The target was a DJ-1/PfpI domain-containing protein.

Target sequence: MALKGKRVAIILDFTYEDLEVCYPQIRLQEEGAEVKHISLHKPGTKVTGKYGYPTLVDQHISDANPADFDAVICPGGFAPDYYRRDAAMKDFVTNCFLKSKPVAAICHGPWMLCSARKSLNGGCPESRQPLCKGLKVTAFHAIKDDLENAGAEFVDAPVVVDRNVITSRTPKDLVPWTLAIIEALKYK

Starting minibinder sequence: QSEYPEEIRHIAGYIESQSAGKSAGERRAIVQFVRQMVAPRIAAIRADPDVSPEDRALLERALQ

Here is the predicted structure of the unmutated complex.
Amino acid sequence: MALKGKRVAIILDFTYEDLEVCYPQIRLQEEGAEVKHISLHKPGTKVTGKYGYPTLVDQHISDANPADFDAVICPGGFAPDYYRRDAAMKDFVTNCFLKSKPVAAICHGPWMLCSARKSLNGGCPESRQPLCKGLKVTAFHAIKDDLENAGAEFVDAPVVVDRNVITSRTPKDLVPWTLAIIEALKYK
Amino acid sequence: QSEYPEEIRHIAGYIESQSAGKSAGERRAIVQFVRQMVAPRIAAIRADPDVSPEDRALLERALQ
């Protein structure tokens, strides 16, 4: 199994896009990865997707150490506008980014790249800049302006990979997006 | 069923947080955005008889 020993965090909050949580979870587990759903809700909470599928929370964000994970997935739906507001969620994503671990986001999930910072060092100018500033990214078309205003270069493509940031647009892009995540994890 | 109170408070809390210090017109735009993005969940909550009257009132008040 290509991802044996790899540990992947999927950020979970209400009204997530059901396929954007469930498909990468199953596909990564098929390759032997360990997948944990990290949330602002208590472990064991059934968090409901946009279309009704319940996913159980594995860990609260306060108990999630970025060092325990090899990648982070930011799924879409409405969930990103809940989770991108939380300081610990933002720091988790920034930590993965700075350690060159895959940071994957799809649909509205790239909103997190507007909210997370480029640096954890509060005294440097980079700590005020969006993570996506200067990166090539894609996303659901409705948030293109948000990404551009945050300083990203928006590219309308099924998958955009820039450094360790892997972005896609909609559930139609799930297969190539997830393959890119698998590829990035195989070479780490 | 058992998670409806948490889901409803999450929707209401988002609207309250985003609307704080903003005009009534800005609040209406935020609510319209939430209605569009969360529509299937709003429909499911409205249709489910197990949602308590208190939780139902909280949701409907938030969506005003």
């Amino acid at each position: 199994m290509a991802l044996k020993g790899k540990r992947v965090a999927i950020i979970l909050d209400f009204t997530y896009e059901d396929l954007e949580v469930c498909y990468p979870q199953i596909r990564l587990q098929e390759e032997g990865a360990e997948v944990k759903h990290i949330s602002l809700h208590k472990p064991g909470t059934k968090v409901t997707g946009k279309y009704g599928y319940p996913t159980l929370v594995d860990q609260h964000i306060s108990d999630a150490n970025p060092a325990d994970f090899d990648a982070v997935i930011c799924p879409g739906g409405f969930a990103p506008d809940y989770y991108r507001r939380d300081a610990a969620m933002k720091d988790f994503v920034t930590n993965c980014f700075l350690k060159s671990k895959p940071v994957a986001a799809i649909c509205h999930g790239p909103w997190m790249l507007c909210s997370a910072r480029k640096s954890l060092n509060g005294g440097c100018p980079e700590s005020r800049q969006p993570l996506c500033k200067g990166l090539k990214v894609t996303a659901f078309h409705a948030i293109k302006d948000d990404l551009e205003n945050a300083g990203a270069e928006f590219v309308d493509a099924p998958v955009v990979v820039d450094r360790n940031v892997i972005t896609s647009r909609t559930p139609k892009d799930l297969v190539p997006w997830t393959l890119a995540i698998i590829e990035a994890l195989k070479y780490k | 069923q058992s998670e409806y109170p948490e889901e409803i408070r999450h929707i209401a809390g988002y609207i309250e947080s985003q609307s704080a210090g903003k005009s009534a017109g800005e609040r209406r735009a935020i609510v319209q955005f939430v209605r569009q993005m969360v529509a299937p969940r709003i429909a499911a909550i409205r249709a489910d008889p197990d949602v308590s009257p208190e939780d139902r009132a909280l949701l409907e008040r938030a969506l005003q």

All structures and binding outcomes here were predicted by computation, and none was measured.

In the first trial, the binder's second helix received the substitution Ala44 to Glu, and computed binding went down sharply. Alanine had made no steady contact with the target, and with glutamate the binder could no longer be placed on the target with confidence. The contacts did not explain the loss.

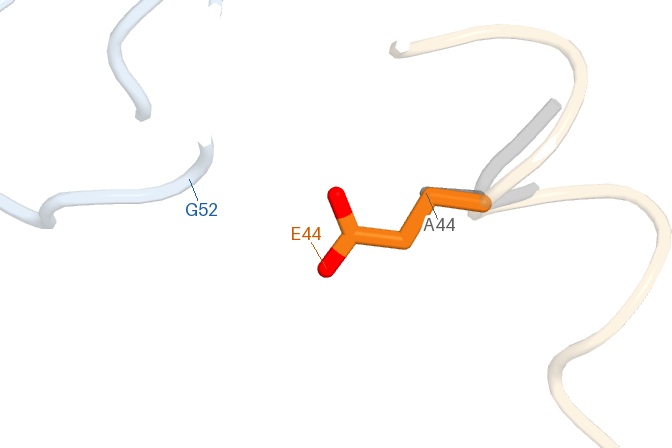
Binder Ala44 to Glu, overlaid on the earlier pose near target Gly52, with the old side chain gray, the new one orange and the target blue. The close-ups each come from a single predicted structure, whose polar contacts are dashed; only those that persist from model to model count as bonds in the text.

Trial 2 changed Glu6 to Tyr in the binder's first helix, and predicted binding was far weaker. Glutamate had rested against the target's Phe14 and His41 and formed a hydrogen bond with the histidine. The variant had no reliable bound structure. Although tyrosine can also form hydrogen bonds, its rigid, neutral ring probably could not present a polar group where the carboxylate had been.

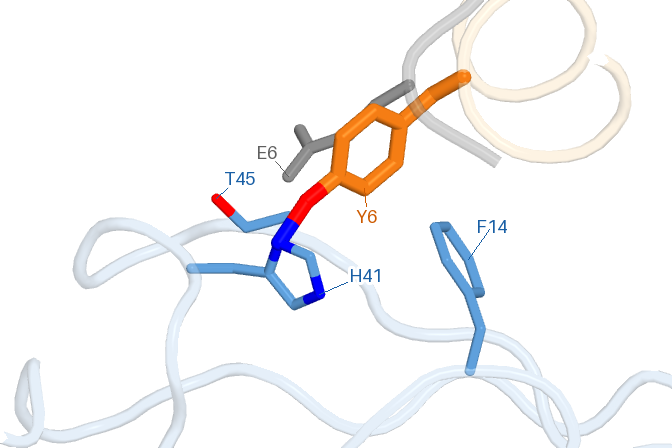
Binder Glu6 to Tyr, with target Phe14, His41 and Thr45.

Trial 3 combined Gln18 to Arg in the first helix with Ala24 to Pro and Val38 to Phe in the second. Computed binding fell steeply, and the binder's position became uncertain. Gln18 had been hydrogen-bonded to the target's Arg85, Val38 had lain against target Thr15 and Phe78, and Ala24 had made no lasting contact. The new arginine may have repelled Arg85, or the phenylalanine may have crowded its neighbors, but no single substitution could be blamed.

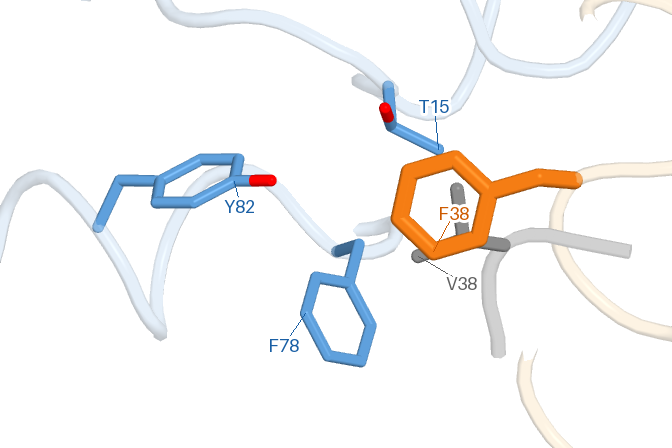
Binder Val38 to Phe, beside target Thr15, Phe78 and Tyr82.

With Arg41 to Gly in the binder's second helix, trial 4 gave much weaker predicted binding. The long arginine side chain had packed against the target's Thr48 and Lys50, and without it no convincing complex emerged. Glycine has no side chain to cover that surface and also tends to loosen a helix, so either effect could have contributed.

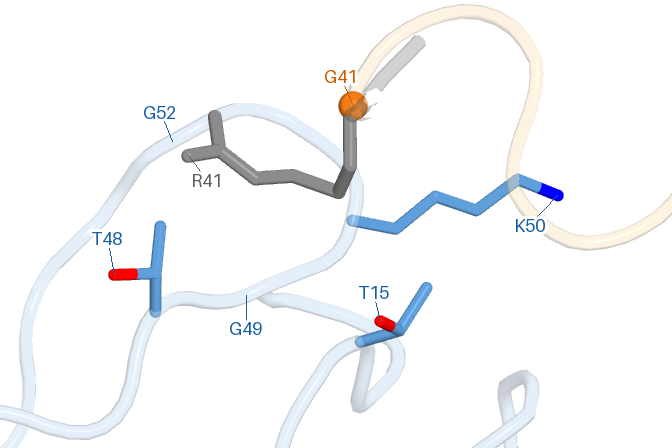
Binder Arg41 to Gly, overlaid on the earlier pose near target Thr15, Thr48 and Lys50.

Trial 5 made the substitution Tyr14 to Phe in the first helix, and computed binding went down by a large margin. The tyrosine had sat among the target's Phe78, Asp81, Tyr82 and Arg85, with a hydrogen bond to Asp81. Phenylalanine kept the ring and lacked only the hydroxyl, yet the variant could not be positioned reliably. This suggested that the bond to Asp81 mattered, since covering a carboxylate without giving it a polar partner is usually costly.

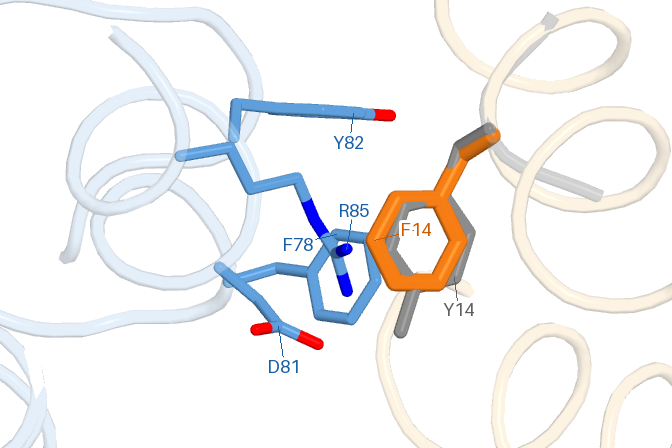
Binder Tyr14 to Phe, overlaid on the earlier pose among target Phe78, Asp81, Tyr82 and Arg85.

Trial 6 changed Val38 to Ala in the second helix, and predicted binding was stronger than in the starting design. Valine had pressed on the target's Thr15 and Phe78, whereas alanine only grazed them, and the binder's Val34, a helical turn away, now met Phe78. The smaller side chain may have let the helix settle more comfortably against that ring, and alanine also favors a helix more than valine does. This variant became the best design so far.

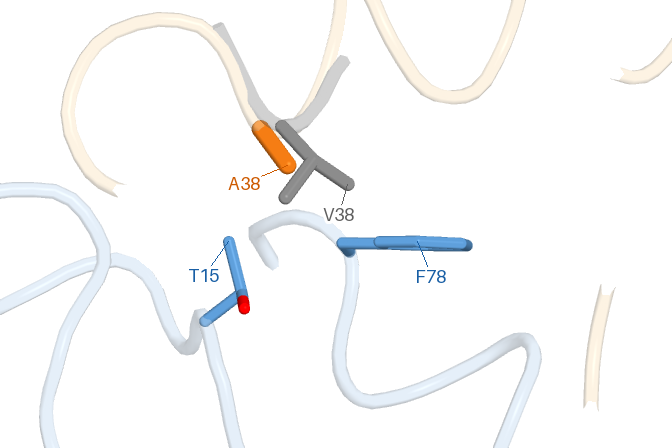
Binder Val38 to Ala, with target Thr15 and Phe78.

Building on that design, trial 7 introduced Val34 to Leu, Pro40 to Arg and Arg41 to Tyr, all in the second helix. Computed binding dropped a long way, leaving no dependable model of the complex. Val34 had touched the target's Phe78, Pro40 its Lys50 and Tyr51, and Arg41 its Thr48 and Lys50. Much of the helix's contact face was thus reshaped at once, and the separate effects could not be untangled.

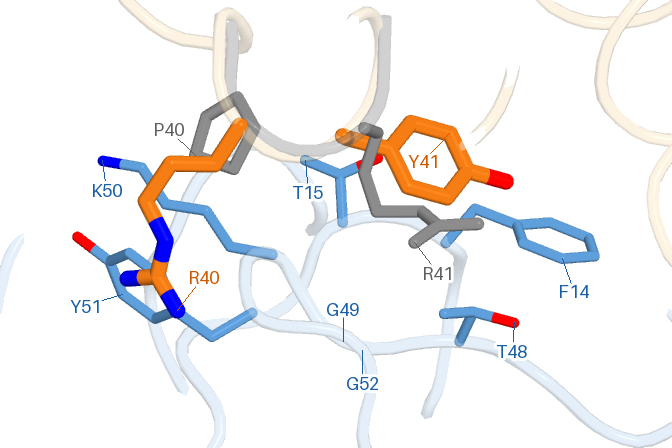
Binder Arg41 to Tyr and Pro40 to Arg, overlaid on the earlier pose near target Thr48, Lys50 and Tyr51.

Gln18 to Ala, in the binder's first helix, made predicted binding far weaker in trial 8. Glutamine had both leaned on the target's Arg85 and formed a hydrogen bond with it, while alanine hardly reached it. The binder's Tyr14 picked up packing against Arg85, but that apparently did not compensate the charged side chain for the loss of a polar partner.

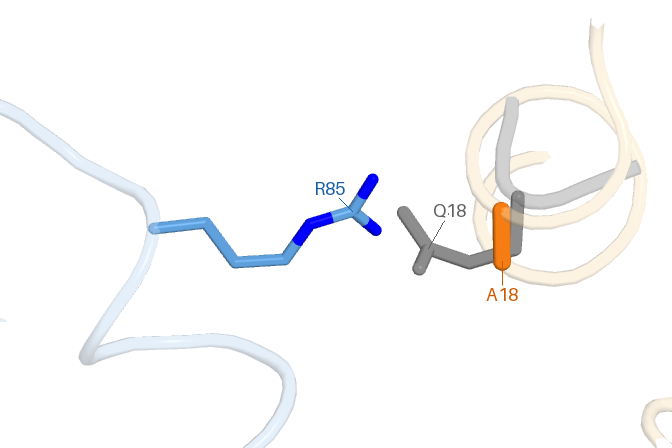
Binder Gln18 to Ala, beside target Arg85.

Trial 9 changed Arg41 to Trp in the second helix, and computed binding went down heavily. Arginine had lain along the target's Thr48 and Lys50, but the tryptophan variant found no clear placement. Together with the glycine result, this suggested that neither removing the side chain nor supplying rigid bulk could stand in for a long, flexible, charged one.

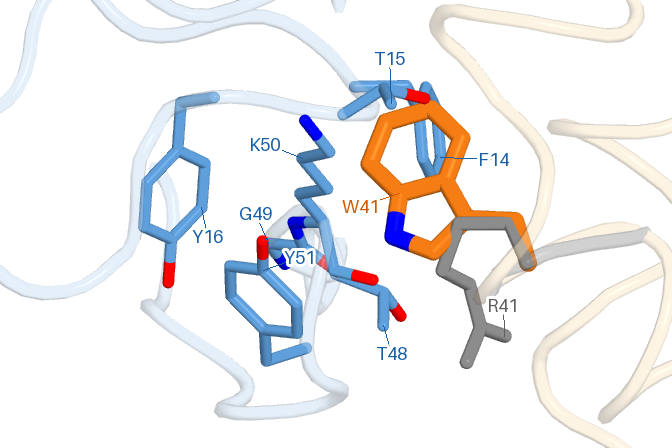
Binder Arg41 to Trp, overlaid on the earlier pose near target Thr15, Thr48, Lys50 and Tyr51.

In trial 10, Met37 to Phe in the second helix left predicted binding much weaker. Methionine had fitted against the target's Phe78 and His108, and the variant's contacts were too uncertain to read. Both side chains are hydrophobic, so shape was the likelier cause: methionine can bend around neighboring rings in ways that a flat phenyl group cannot.

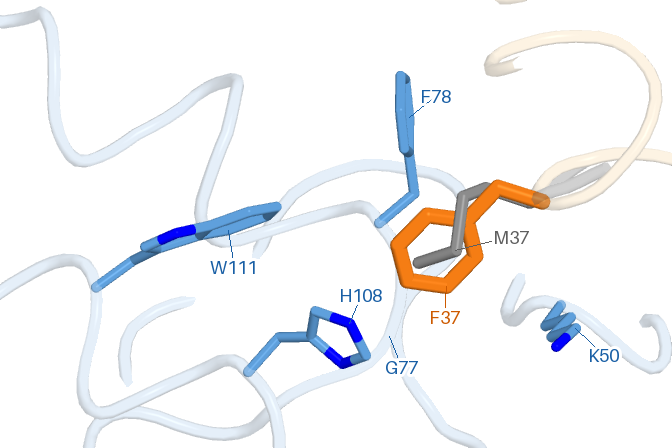
Binder Met37 to Phe, with target Phe78, His108 and Trp111.

The substitution in trial 11 was Phe33 to Trp, also in the second helix, and computed binding went down. Tryptophan preserved the phenylalanine's packing against the target's Phe78 and Trp111 and even added a hydrogen bond to target Asp81. The contacts alone therefore did not account for the decline, though the larger ring may have fitted with some strain.

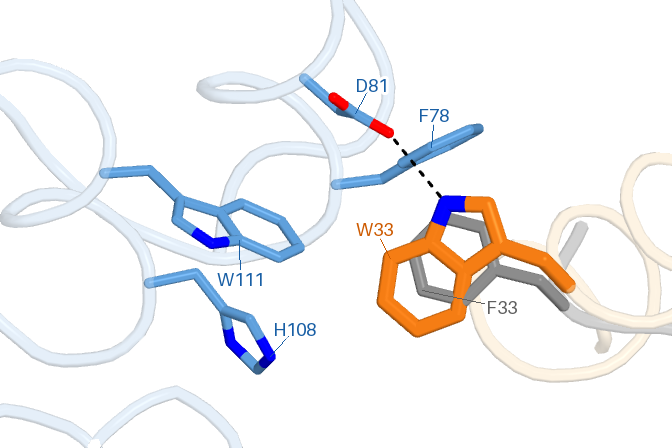
Binder Phe33 to Trp, among target Phe78, Asp81, His108 and Trp111.

Trial 12 combined Gln18 to Ala in the first helix with Ala24 to Pro and Phe33 to Arg in the second. Computed binding went up. Binder position 33 exchanged its packing against the target's Phe78 and Trp111 for a salt bridge with target Asp81. Ala18 again only brushed target Arg85, and Pro24, like the alanine before it, had no steady contact. Elsewhere on the binder, Ser17 gained a hydrogen bond to Arg85, Tyr14 packed against the same arginine, and His10 gained a hydrogen bond to target His41.

Because Gln18 to Ala alone had been so damaging, the accompanying substitutions evidently offset it. Plausibly Arg33 supplied a complementary charge while Ser17 took over as the partner of Arg85, although neither Arg33 nor Pro24 was tested alone. All three substitutions were carried forward in the best design so far.

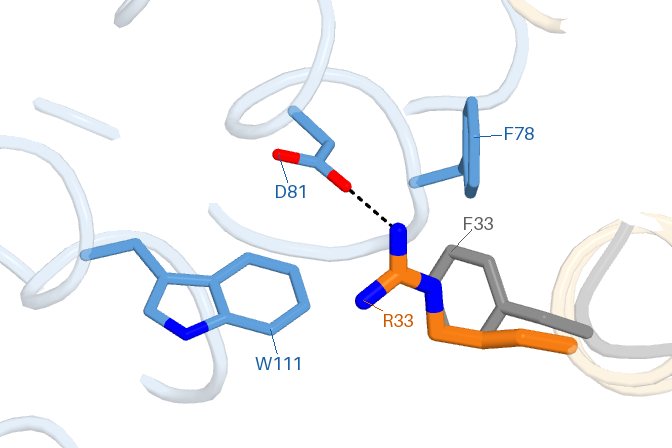
Binder Phe33 to Arg, with target Phe78, Asp81 and Trp111.

Trial 13 changed Arg41 to His in the second helix, and predicted binding was far weaker. In the best design so far, this arginine reached the target's Thr15 as well as Thr48 and Lys50. With histidine, the bound arrangement was unresolved. A shorter, mostly uncharged ring probably could not span the same stretch of surface.

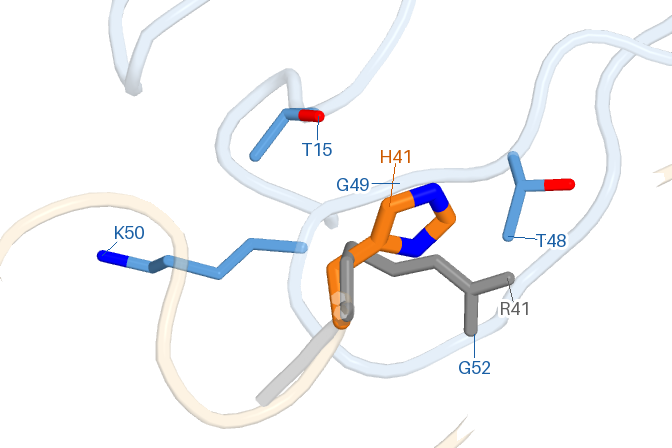
Binder Arg41 to His, overlaid on the earlier pose near target Thr15, Thr48 and Lys50.

Pro5 to Gly and Tyr14 to Phe in the first helix joined Arg41 to Thr in the second for trial 14. Computed binding fell sharply, with no trustworthy placement of the binder. Pro5 had made no steady contact, but the other substitutions removed the hydroxyl that served target Asp81 and shortened the side chain lying across target Thr15, Thr48 and Lys50. Tyr14 to Phe had already been costly alone and may have sufficed here, so little could be concluded about its companions.

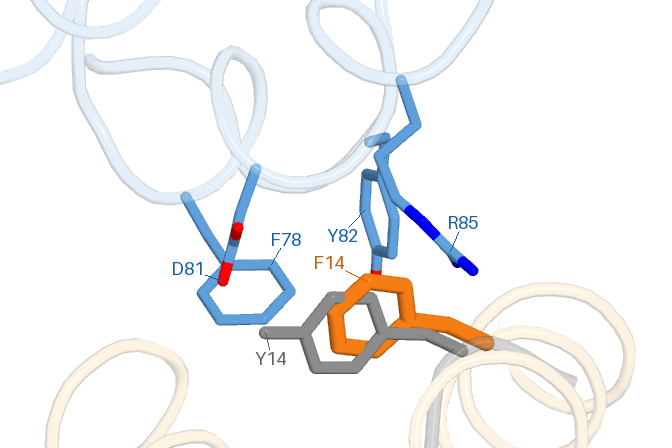
Binder Tyr14 to Phe, with target Phe78, Asp81, Tyr82 and Arg85.

In trial 15, the substitution Ser17 to Met in the first helix made predicted binding much weaker. Serine had formed a hydrogen bond with the target's Arg85, and the methionine variant yielded no well-defined complex. Methionine is larger and lacks a hydroxyl, so with the binder's Gln18 already gone, it may have deprived Arg85 of a polar partner or simply crowded it.

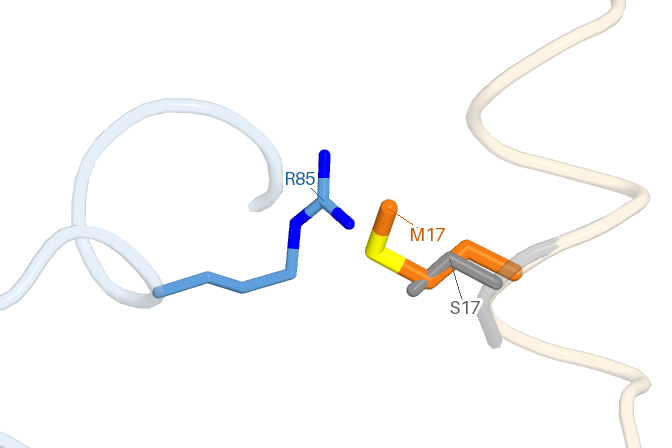
Binder Ser17 to Met, beside target Arg85.

Trial 16 brought together Tyr14 to Asn in the first helix and Val34 to Ala and Met37 to Leu in the second. Computed binding went down greatly, and where the binder sat was unclear. Each original residue had touched the target's Phe78, with Tyr14 also bonding to target Asp81 and Met37 extending to target His108 and Trp111. Shorter side chains probably left this aromatic patch poorly covered, though the share of each substitution was unknown.

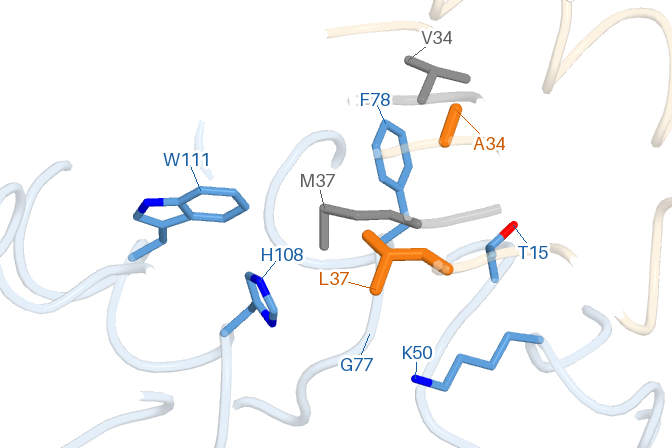
Binder Met37 to Leu and Val34 to Ala, near target Phe78, His108 and Trp111.

Trial 17 changed Ile11 to Met in the first helix, and predicted binding was stronger. Both side chains made only glancing contact with the target's Tyr82, so the contacts offered no explanation. Unbranched methionine may have suited the helix or the binder's own packing better. The substitution was kept in the best design so far.

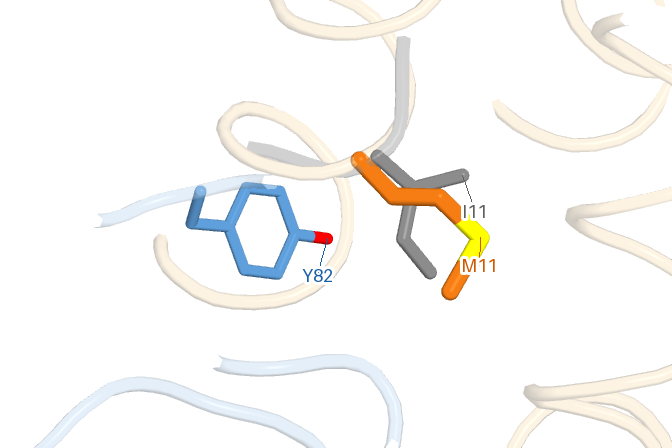
Binder Ile11 to Met, beside target Tyr82.

With Pro40 to Ala in the second helix, computed binding went down in trial 18. The proline ring had rested on the target's loop residues Lys50 and Tyr51, which alanine scarcely touched. The binder's Met37 also lost contact with target Trp111, and its Arg41 with target Thr15. Proline is often disruptive within a helix, but here it may have both provided a contact surface and shaped the backbone to aim its neighbors at the target.

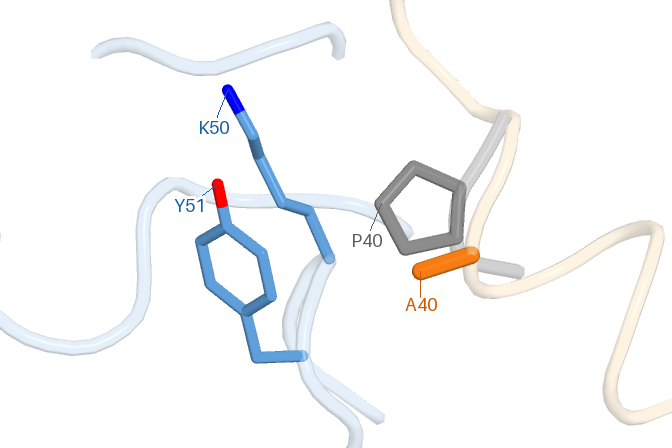
Binder Pro40 to Ala, with target Lys50 and Tyr51.

The best design overall came from trial 17 and carried Ile11 to Met, Gln18 to Ala, Ala24 to Pro, Phe33 to Arg and Val38 to Ala. Its predicted binding was far stronger than that of the starting design, and its interface was modeled with confidence.

Final sequence: QSEYPEEIRHMAGYIESASAGKSPGERRAIVQRVRQMAAPRIAAIRADPDVSPEDRALLERALQ

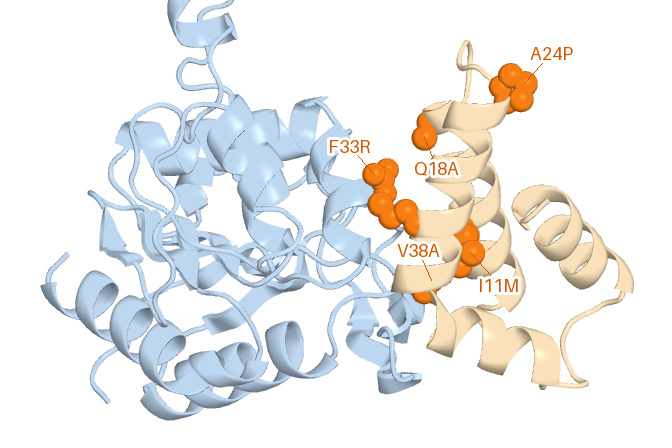
The whole final complex, with the target pale blue, the binder pale orange and the side chains that differ from the start as orange spheres.

Against this target, the predictions favored a first helix that combined packing with well-placed polar groups. The binder's Glu6, Glu7 and His10 gathered around target Phe14, with Glu6 hydrogen-bonded to target His41 and His10 to target Asp13, while Glu3 in the preceding loop touched target Lys46. Binder position 14 did best with tyrosine, whose ring lay against target Phe78 and Tyr82 and whose hydroxyl could pair with Asp81. The target's Arg85 appeared to need a neutral hydrogen-bonding partner, supplied by either Gln18 or Ser17 of the binder.

On the second helix, the predictions favored moderately sized hydrophobic side chains around target Phe78: valine at 34, flexible methionine at 37 and small alanine at 38. They also favored proline at 40 and a long arginine at 41 beside target Lys50 and, as part of a combined change, arginine at 33 opposite target Asp81. Methionine was preferred at position 11 of the first helix, for reasons the contacts left open. The changes to avoid were added aromatic bulk at binder positions 6, 33 and 37, a short or ring-shaped side chain at 41, and the removal of a hydrogen bond to target Asp81 or Arg85 with nothing to take its place.